The starting design is a nanobody (VHH) that meets its target, a bacterial CHRD domain-containing protein, through CDR3, CDR1 and one face of its framework.

Target sequence: MRGVHLAPQNNSGESGTATLTKQSDKQTKVVLAVTGGPAGVSQPVHIHKGSCAKLDPKPAYALSPLVNGKSETVVNASLDDLRKGGYAINGHKSAQQASTYVFCGELGK

Starting nanobody: QVQLVESGGGLVQAGGSLRLSCAASGFSISYNYAHWYRQAPGKEREWVAAISPGGGSTHYADSVKGRFTISRDNAKNTVYLQMNSLKPEDTAVYYCNVEDTSRDRPLRFYWGQGTQVTVSA

Computed backbone of the complex, before any changes:
């Protein structure tokens, strides 16, 4: 189990935690709990290689969209790979405003 | 050359049903979440439903839960929205939105042009 802080970006007021739990040698459950987001809005979320300061624009894993502050996904990656592979989780304001990031957290920290 | 084309809209009486389709071309939708959105005249576009890349997880706005079902057929590169028990409040242009999350390309979000759904009392 691994807790990752999600810090707000672009004055979004959105922050929270990603919890990574080993599901198998090849799978990790990723649970996001975020406060400060808009009610009833689906906010896209992804894992990217890189740091929050510089993310690879090619996504590594898609996650369930954040709806009412919650997202839960089982990804086909080991917990060790996610922790040690130089990944970050980021969130987009909405599908309409996808170029605006609202939070980010680095999985190796 | 990436294109999303919605179809299946129309005029229907309250209580009726429609099935919307969103056909994708120029990329495979098998790597991404797909969404339906809608926009009524004078309103902001609102989220309706989402489906995971494999189809195993679905999510719905509270206003449509129990009445609408999102589905996908990745072999046909198509996403569907089955709309049952339609109400006049469901009147809107319905838009398909798909994330291209292929790991060999930058993340991109695509929108269709929309299909009109009109529900008469």
């Amino acid at each position: 189990m691994r807790g990752v802080h999600l810090a707000p970006q672009n004055n979004s007021g959105e922050s929270g935690t990603a919890t990574l739990t080993k599901q198998s040698d090849k799978q990790t459950k990723v649970v996001l709990a975020v406060t400060g987001g808009p009610a009833g809005v689906s906010q896209p979320v992804h894992i990217h290689k890189g740091s929050c300061a510089k993310l690879d624009p090619k996504p590594a894993y898609a996650l369930s969209p954040l709806v009412n502050g919650k997202s839960e996904t089982v990804v086909n990656a080991s917990l060790d790979d996610l922790r040690k592979g130089g990944y970050a989780i980021n969130g987009h304001k909405s599908a309409q405003q996808a170029s605006t990031y609202v939070f980010c957290g680095e999985l190796g920290k | 050359q990436v294109q999303l084309v919605e179809s299946g809209g129309g005029l229907v009486q309250a209580g009726g049903s429609l099935r919307l389709s969103c056909a994708a071309s120029g990329f495979s939708i098998s790597y991404n979440y797909a969404h339906w959105y809608r926009q009524a005249p004078g309103k902001e576009r609102e989220w309706v439903a989402a489906i995971s890349p494999g189809g195993g997880s679905t999510h719905y706005a509270d206003s449509v839960k129990g009445r609408f079902t999102i589905s996908r057929d990745n072999a046909k590169n198509t996403v569907y929205l089955q709309m049952n028990s339609l109400k006049p409040e469901d009147t809107a242009v319905y838009y398909c939105n798909v994330e291209d999350t292929s790991r060999d390309r930058p993340l991109r979000f695509y929108w269709g042009q929309g299909t009109q759904v009109t529900v008469s009392a």

All structures and binding outcomes here are predictions from modelled interfaces, not measurements. Numbering runs sequentially along each chain rather than by an antibody scheme.

The binder's CDR3 spreads over target His46 and the stretch from Pro57 to Ala62, while Tyr33 of CDR1 covers target Ala62 to Pro65. Framework Trp47 rests on target Ser42 and Val67, and framework Tyr37, Arg45 and Trp111 meet the target's Ala95–Gln96 loop. Each variant is built on and compared with the reference, the best design so far. All edits are in the binder.

The first variant combines Ala50→Phe, Asp104→Tyr and Leu107→Val, and is predicted to leave the interaction about the same. In CDR2, Phe50 reaches target Ala62, Leu63 and Ser64, whereas alanine only brushes Pro65. In CDR3, Tyr104 trades a faint contact with target Lys58 for one with Pro57. The shorter Val107 touches target His92 but gives up leucine's contacts with His46, His48 and Pro59 and its backbone hydrogen bond to Pro57. The pose shifts, and gains and losses may cancel. The starting design remains the reference.

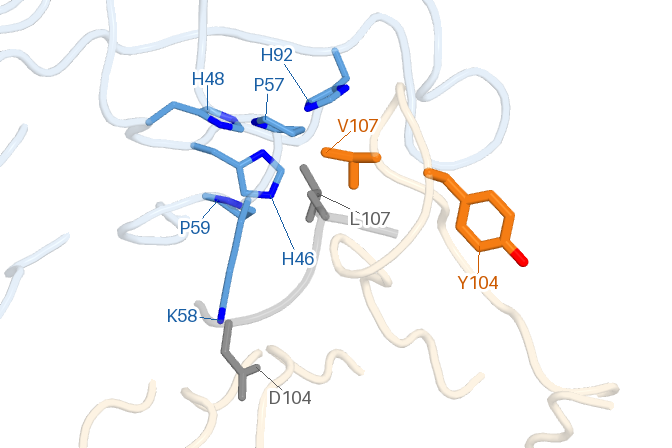
Leu107→Val and Asp104→Tyr with target His46, His48, Pro57 to Pro59 and His92, with old side chains in gray, new ones in orange and target residues in blue. These views use one predicted model apiece and draw its polar contacts as dashes; the discussion ignores those that don't recur across predictions.

Here Asn97→Trp and Asp104→Trp are examined together. Predicted binding is greatly diminished. The original CDR3 residues only graze target Ala95 and Lys58, respectively. Two large indole rings may be hard to accommodate, but no reliable pose emerges to show this.

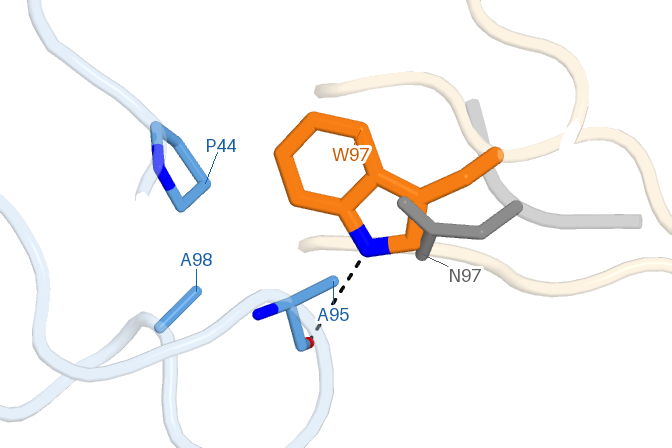
Asn97→Trp with target Pro44, Ala95 and Ala98.

Tyr33→His presumably makes the binder inferior to the reference in predicted binding. The smaller ring still lies on target Ala62, Ser64 and Pro65, but loses Leu63 and the hydrogen bonds to Ser64, including that to its backbone. Leaving those bonds unreplaced is a plausible cost in this setting.

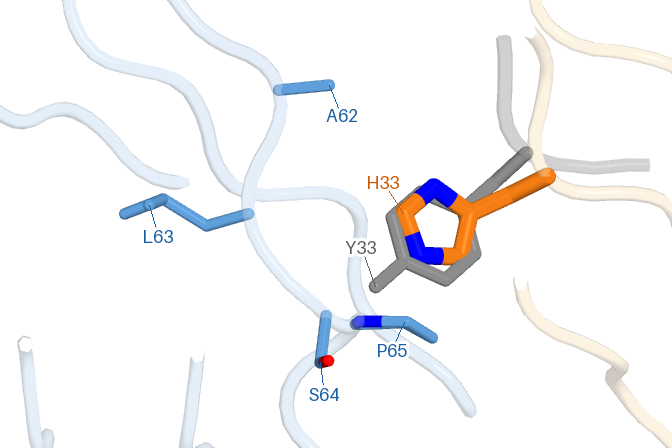
Tyr33→His with target Ala62 to Pro65.

If Glu99→Tyr and Arg103→Gln are introduced, binding is expected to weaken sharply. In the reference, Glu99 hydrogen-bonds to target His46, a natural partner for a carboxylate. Arg103 lies along target Ala60 and Tyr61 and bonds to the Ala60 backbone. The variant cannot be placed with confidence, and the two effects cannot be separated.

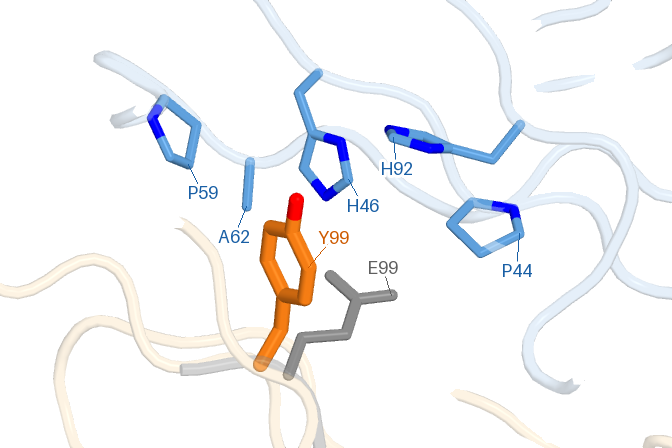
Glu99→Tyr with target Pro44, His46, Pro59, Ala62 and His92.

The pair Asn97→Thr and Arg105→Tyr weakens the modelled interaction. Both original residues are marginal, with Asn97 near target Ala95 and Arg105 near Lys58 and Pro59. With no dependable pose for the variant, contacts offer no explanation.

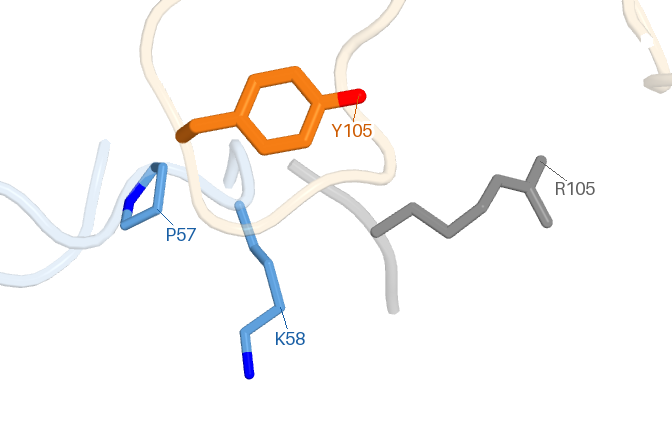
Arg105→Tyr, laid onto the reference pose, with target Pro57 and Lys58.

The next variant carries Glu99→Tyr, Arg103→His and Arg105→Tyr. Computed binding is much diminished, and the pose is again uncertain. As in the earlier Tyr99 variant, the carboxylate facing target His46 and the arginine along Ala60 are both removed, so the same cause may be at work.

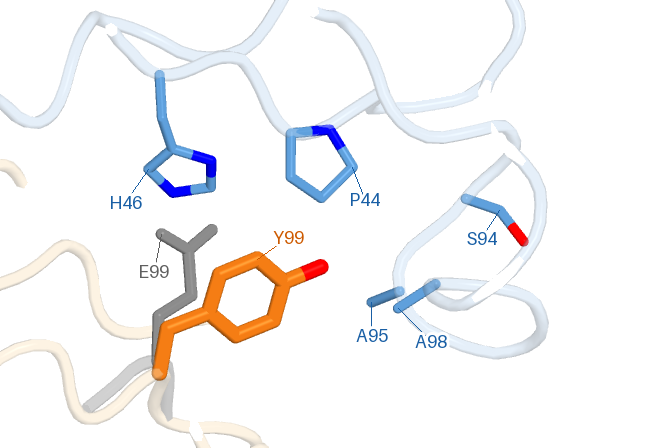
Glu99→Tyr, laid onto the reference pose, with target Pro44, His46, Ser94, Ala95 and Ala98.

In terms of predicted binding, Asn97→Met makes the binder far superior to the reference. Like asparagine, methionine only skims target Ala95. Elsewhere, binder Leu107 exchanges target His48 for His92, and Tyr37 loses Ala95. These small changes do not explain the gain, though a flexible, nonpolar side chain may fit the base of CDR3 better. This variant becomes the reference.

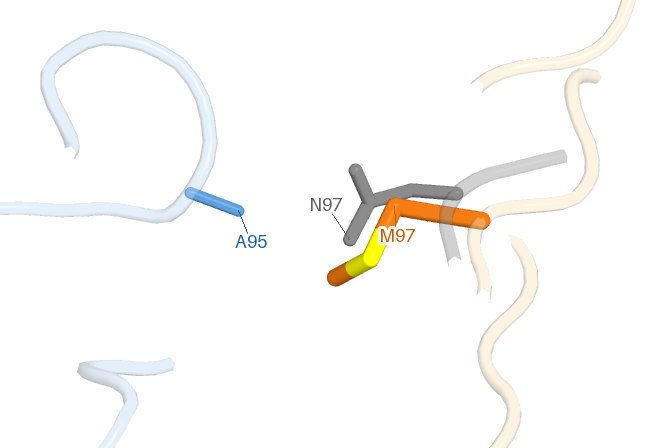
Asn97→Met with target Ala95.

If Asn32→Gly and Tyr33→Trp are introduced into CDR1, binding is expected to improve. Position 32 has no lasting target contact in either form. Trp33 keeps target Leu63, Ser64 and Pro65, leaves Ala62, and bonds to the backbone of Leu63 instead of Ser64. Binder His59, in CDR2, gains a hydrogen bond to Ser64. This rearrangement may help, as may glycine's backbone freedom. Both edits are carried forward.

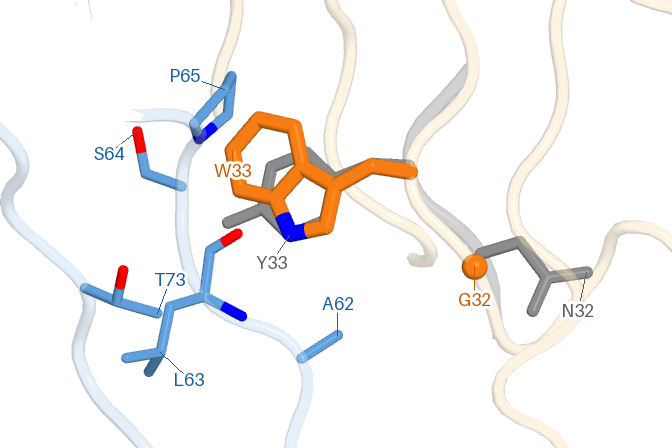
Tyr33→Trp and Asn32→Gly with target Ala62 to Pro65 and Thr73.

Combining Trp33→His with Pro106→Glu weakens the predicted interaction. His33 keeps the bond to the target's Leu63 backbone and covers Ala62 to Pro65, while Glu106 rests against target Pro57 as proline does. The contacts alone do not account for the decline.

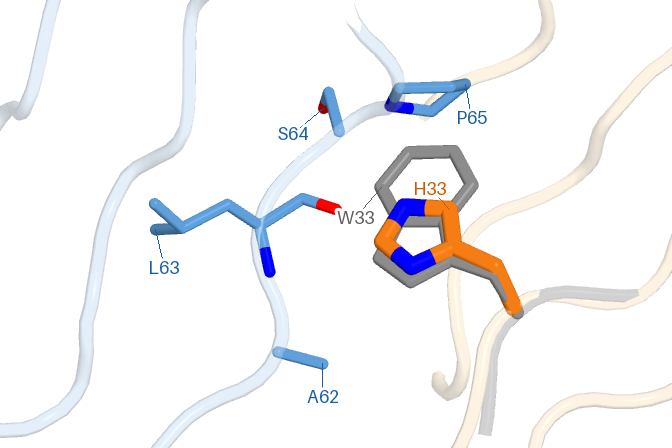
Trp33→His with target Ala62 to Pro65.

Here Arg103→Tyr and Phe109→Tyr are examined. Modelled binding is strongly diminished, and no clear pose results. In the reference, Phe109 nestles among target Pro44, His46, His92, Ala95 and Ala98, where an added hydroxyl might lack room or a partner. Replacing Arg103 beside target Ala60 could also contribute.

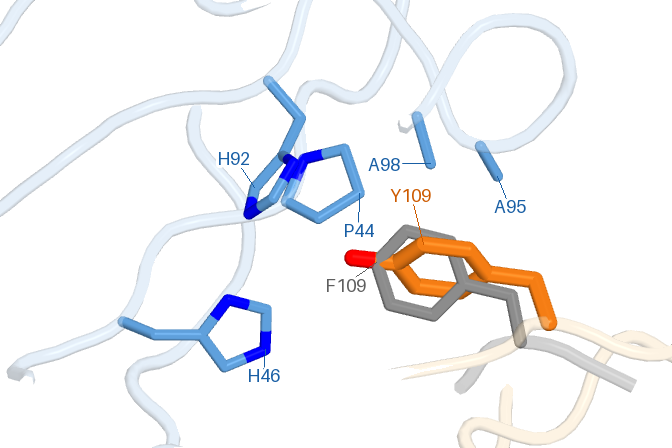
Phe109→Tyr with target Pro44, His46, His92, Ala95 and Ala98.

Pro106→Glu alone makes the binder far inferior to the reference in computed binding. Contact with target Pro57 persists, but binder Tyr37 loses Gln96, Thr101 loses Ala62, and His59 touches Ser64 without bonding to it. Such scattered losses suggest that proline's rigid ring holds CDR3 in shape. The drop is milder with His33 present, so histidine is probably not what harms that earlier pair.

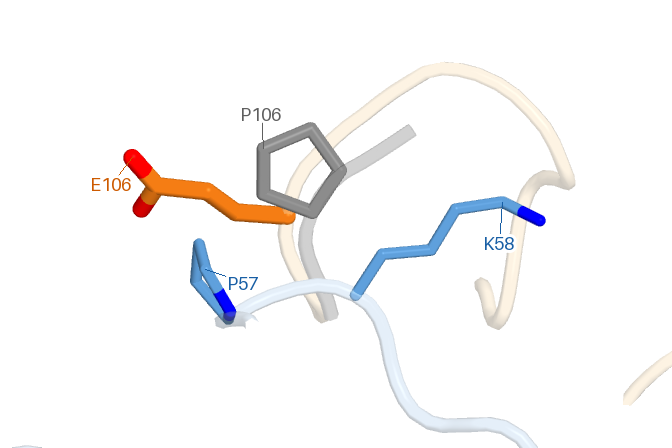
Pro106→Glu with target Pro57 and Lys58.

With Glu99→His and Thr101→Tyr, binding is expected to weaken greatly. The edits replace the acidic partner of target His46 and enlarge a small CDR3 residue resting on Pro59 and Ala62. No trustworthy pose is obtained. Loss of Glu99 is a recurring suspect, although it is not isolated.

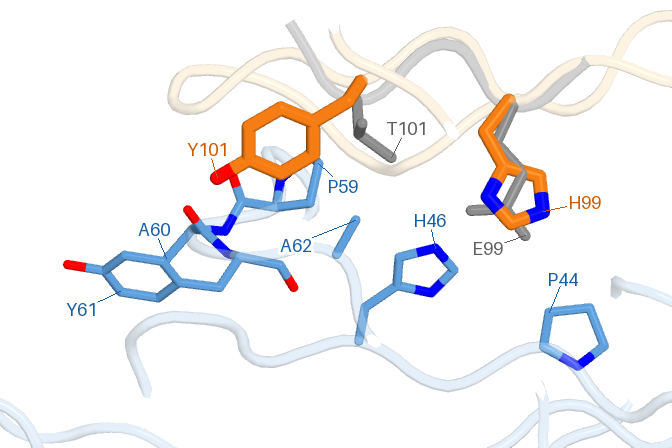
Thr101→Tyr and Glu99→His, laid onto the reference pose, with target Pro44, His46 and Pro59 to Ala62.

The single edit Thr101→Trp markedly weakens the predicted interaction. The indole extends threonine's contacts with target Pro59 and Ala62 to Ala60 and Tyr61. Meanwhile, binder Arg103 loses its hold on Ala60, and His59 its hydrogen bond to Ser64. In this background the ring seems to unsettle other contacts as it makes its own.

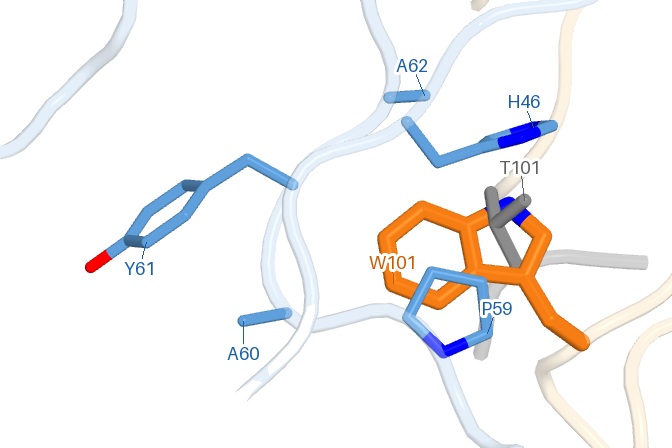
Thr101→Trp with target His46 and Pro59 to Ala62.

Pro106→Leu is examined next. Predicted binding is greatly diminished by it. Leucine still meets target Pro57, but the pose shifts: binder Tyr37 and Arg45 lose their hold on Gln96, and His59 loses its bond to Ser64. Since both a charged and a nonpolar replacement do poorly, proline's backbone constraint is probably what counts.

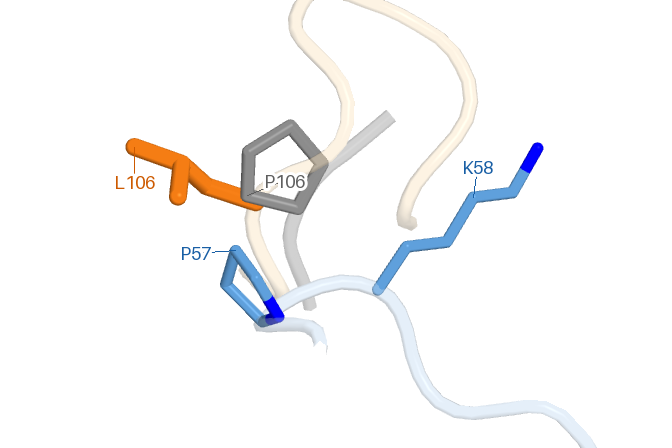
Pro106→Leu with target Pro57 and Lys58.

Together, Trp33→Tyr, Met97→Asn and Arg103→Gly presumably leave the binder far below the reference in modelled binding. Tyr33 lacks the bond to target Leu63 and the contact with Pro65, Asn97 stays at the edge of Ala95, and Gly103 abandons Ala60 and Tyr61 for a slight touch on Lys58. Undoing the favorable methionine edit may explain part of the fall.

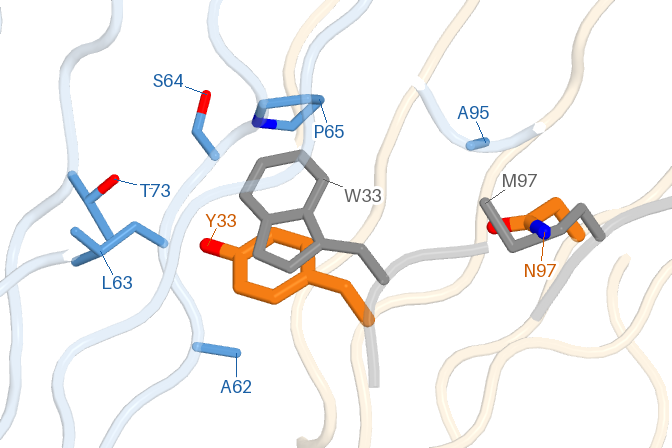
Trp33→Tyr and Met97→Asn with target Ala62 to Pro65, Thr73 and Ala95.

If Thr101→Leu and Arg103→Glu are introduced, predicted binding weakens considerably. Both new residues form backbone hydrogen bonds with target Lys58, and Leu101 keeps Pro59, but their contacts with Ala60 to Ala62 disappear. Binder His59 also loses its bond to Ser64, and Phe109 loses His92. The new bonds apparently cannot offset these losses.

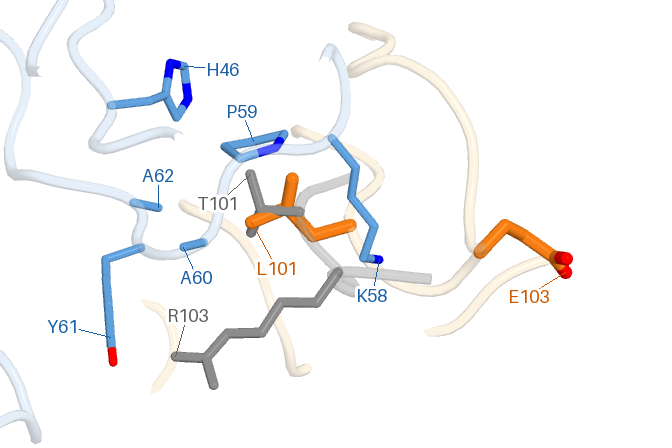
Thr101→Leu and Arg103→Glu with target His46 and Lys58 to Ala62.

The pair Asp104→Glu and Leu107→Arg severely weakens the computed interaction and leaves the pose unresolved. The first edit only lengthens an acid near target Lys58. The second puts a long, charged side chain where leucine lies against target His46 and Pro59, and is the likelier, though unproven, cause.

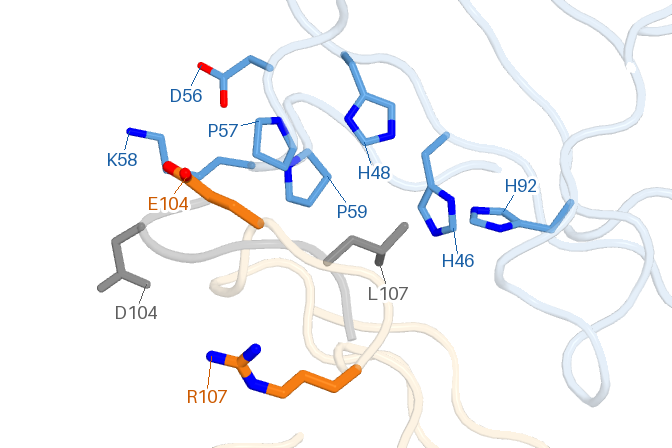
Leu107→Arg and Asp104→Glu, laid onto the reference pose, with target His46, His48, Asp56 to Pro59 and His92.

Here Ile29→Leu, Trp33→His and Thr101→Trp are examined together. Predicted binding is enhanced. Position 29, in CDR1, has no steady target contact before or after. His33 keeps the Leu63 backbone bond and adds Ala62. Trp101 now lies against target His46, Lys58, Pro59 and Ala62 and bonds to the Pro59 backbone. Binder Asp104 gains a salt bridge with Lys58, Pro53 reaches Ala62, and His59 adds Pro65 while keeping its Ser64 bond, although Arg103 leaves Ala60 and Tyr61.

Since Trp101 alone is unfavorable, its benefit depends on context. A smaller ring at position 33 may let it settle differently, but a role for Leu29 cannot be excluded. All three edits enter the reference.

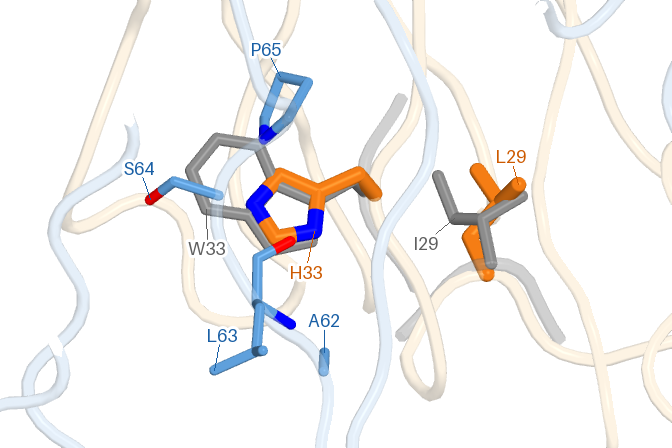
Trp33→His and Ile29→Leu with target Ala62 to Pro65.

Tyr31→Asp, Trp101→Tyr and Phe109→Leu make the binder far inferior to the reference in expected binding. Tyr31, in CDR1, only brushes target Ala62, but the other edits replace the indole bonded to Pro59 and the phenyl ring beside His46 and His92. Losing that broad packing may be responsible, though no convincing pose is available.

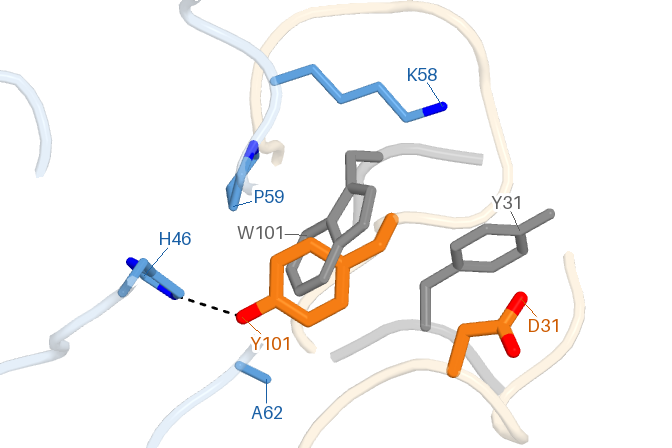
Trp101→Tyr and Tyr31→Asp with target His46, Lys58, Pro59 and Ala62.

The best design overall carries Ile29→Leu, Asn32→Gly, Tyr33→His, Asn97→Met and Thr101→Trp. Its interface is modelled with confidence, and its predicted binding is far better than that of the starting design.

Final nanobody: QVQLVESGGGLVQAGGSLRLSCAASGFSLSYGHAHWYRQAPGKEREWVAAISPGGGSTHYADSVKGRFTISRDNAKNTVYLQMNSLKPEDTAVYYCMVEDWSRDRPLRFYWGQGTQVTVSA

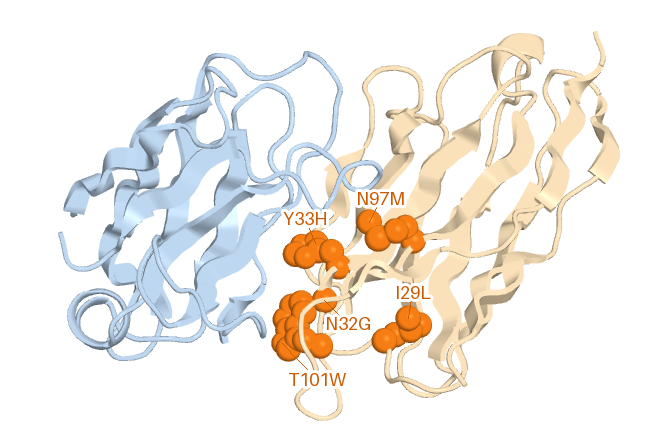
The final complex, with the target in pale blue, the binder in pale orange and side chains that differ from the start as orange spheres.

For this target, the predictions favor a CDR3 that surrounds His46 with an acidic hydrogen-bond partner at binder position 99, nonpolar Leu107 and aromatic Phe109, although none of these is tested alone. Along target Pro57 to Pro59 they favor rigid Pro106, with Asp104 facing Lys58. Methionine at position 97 gives the clearest single gain despite little direct contact. Target Ala62 to Pro65 suits a ring at position 33 that donates a hydrogen bond to its backbone, supported by binder His59 at Ser64. Framework Trp47, Tyr37, Arg45 and Trp111 complete the interface at target Ser42, Val67, Ala95 and Gln96.

The predictions argue against replacing Pro106 and, less directly, against removing Glu99, putting a charge at 107 or altering Phe109. They favor Trp101 only alongside His33 and Leu29, so a large ring there is best judged together with the CDR1 sequence.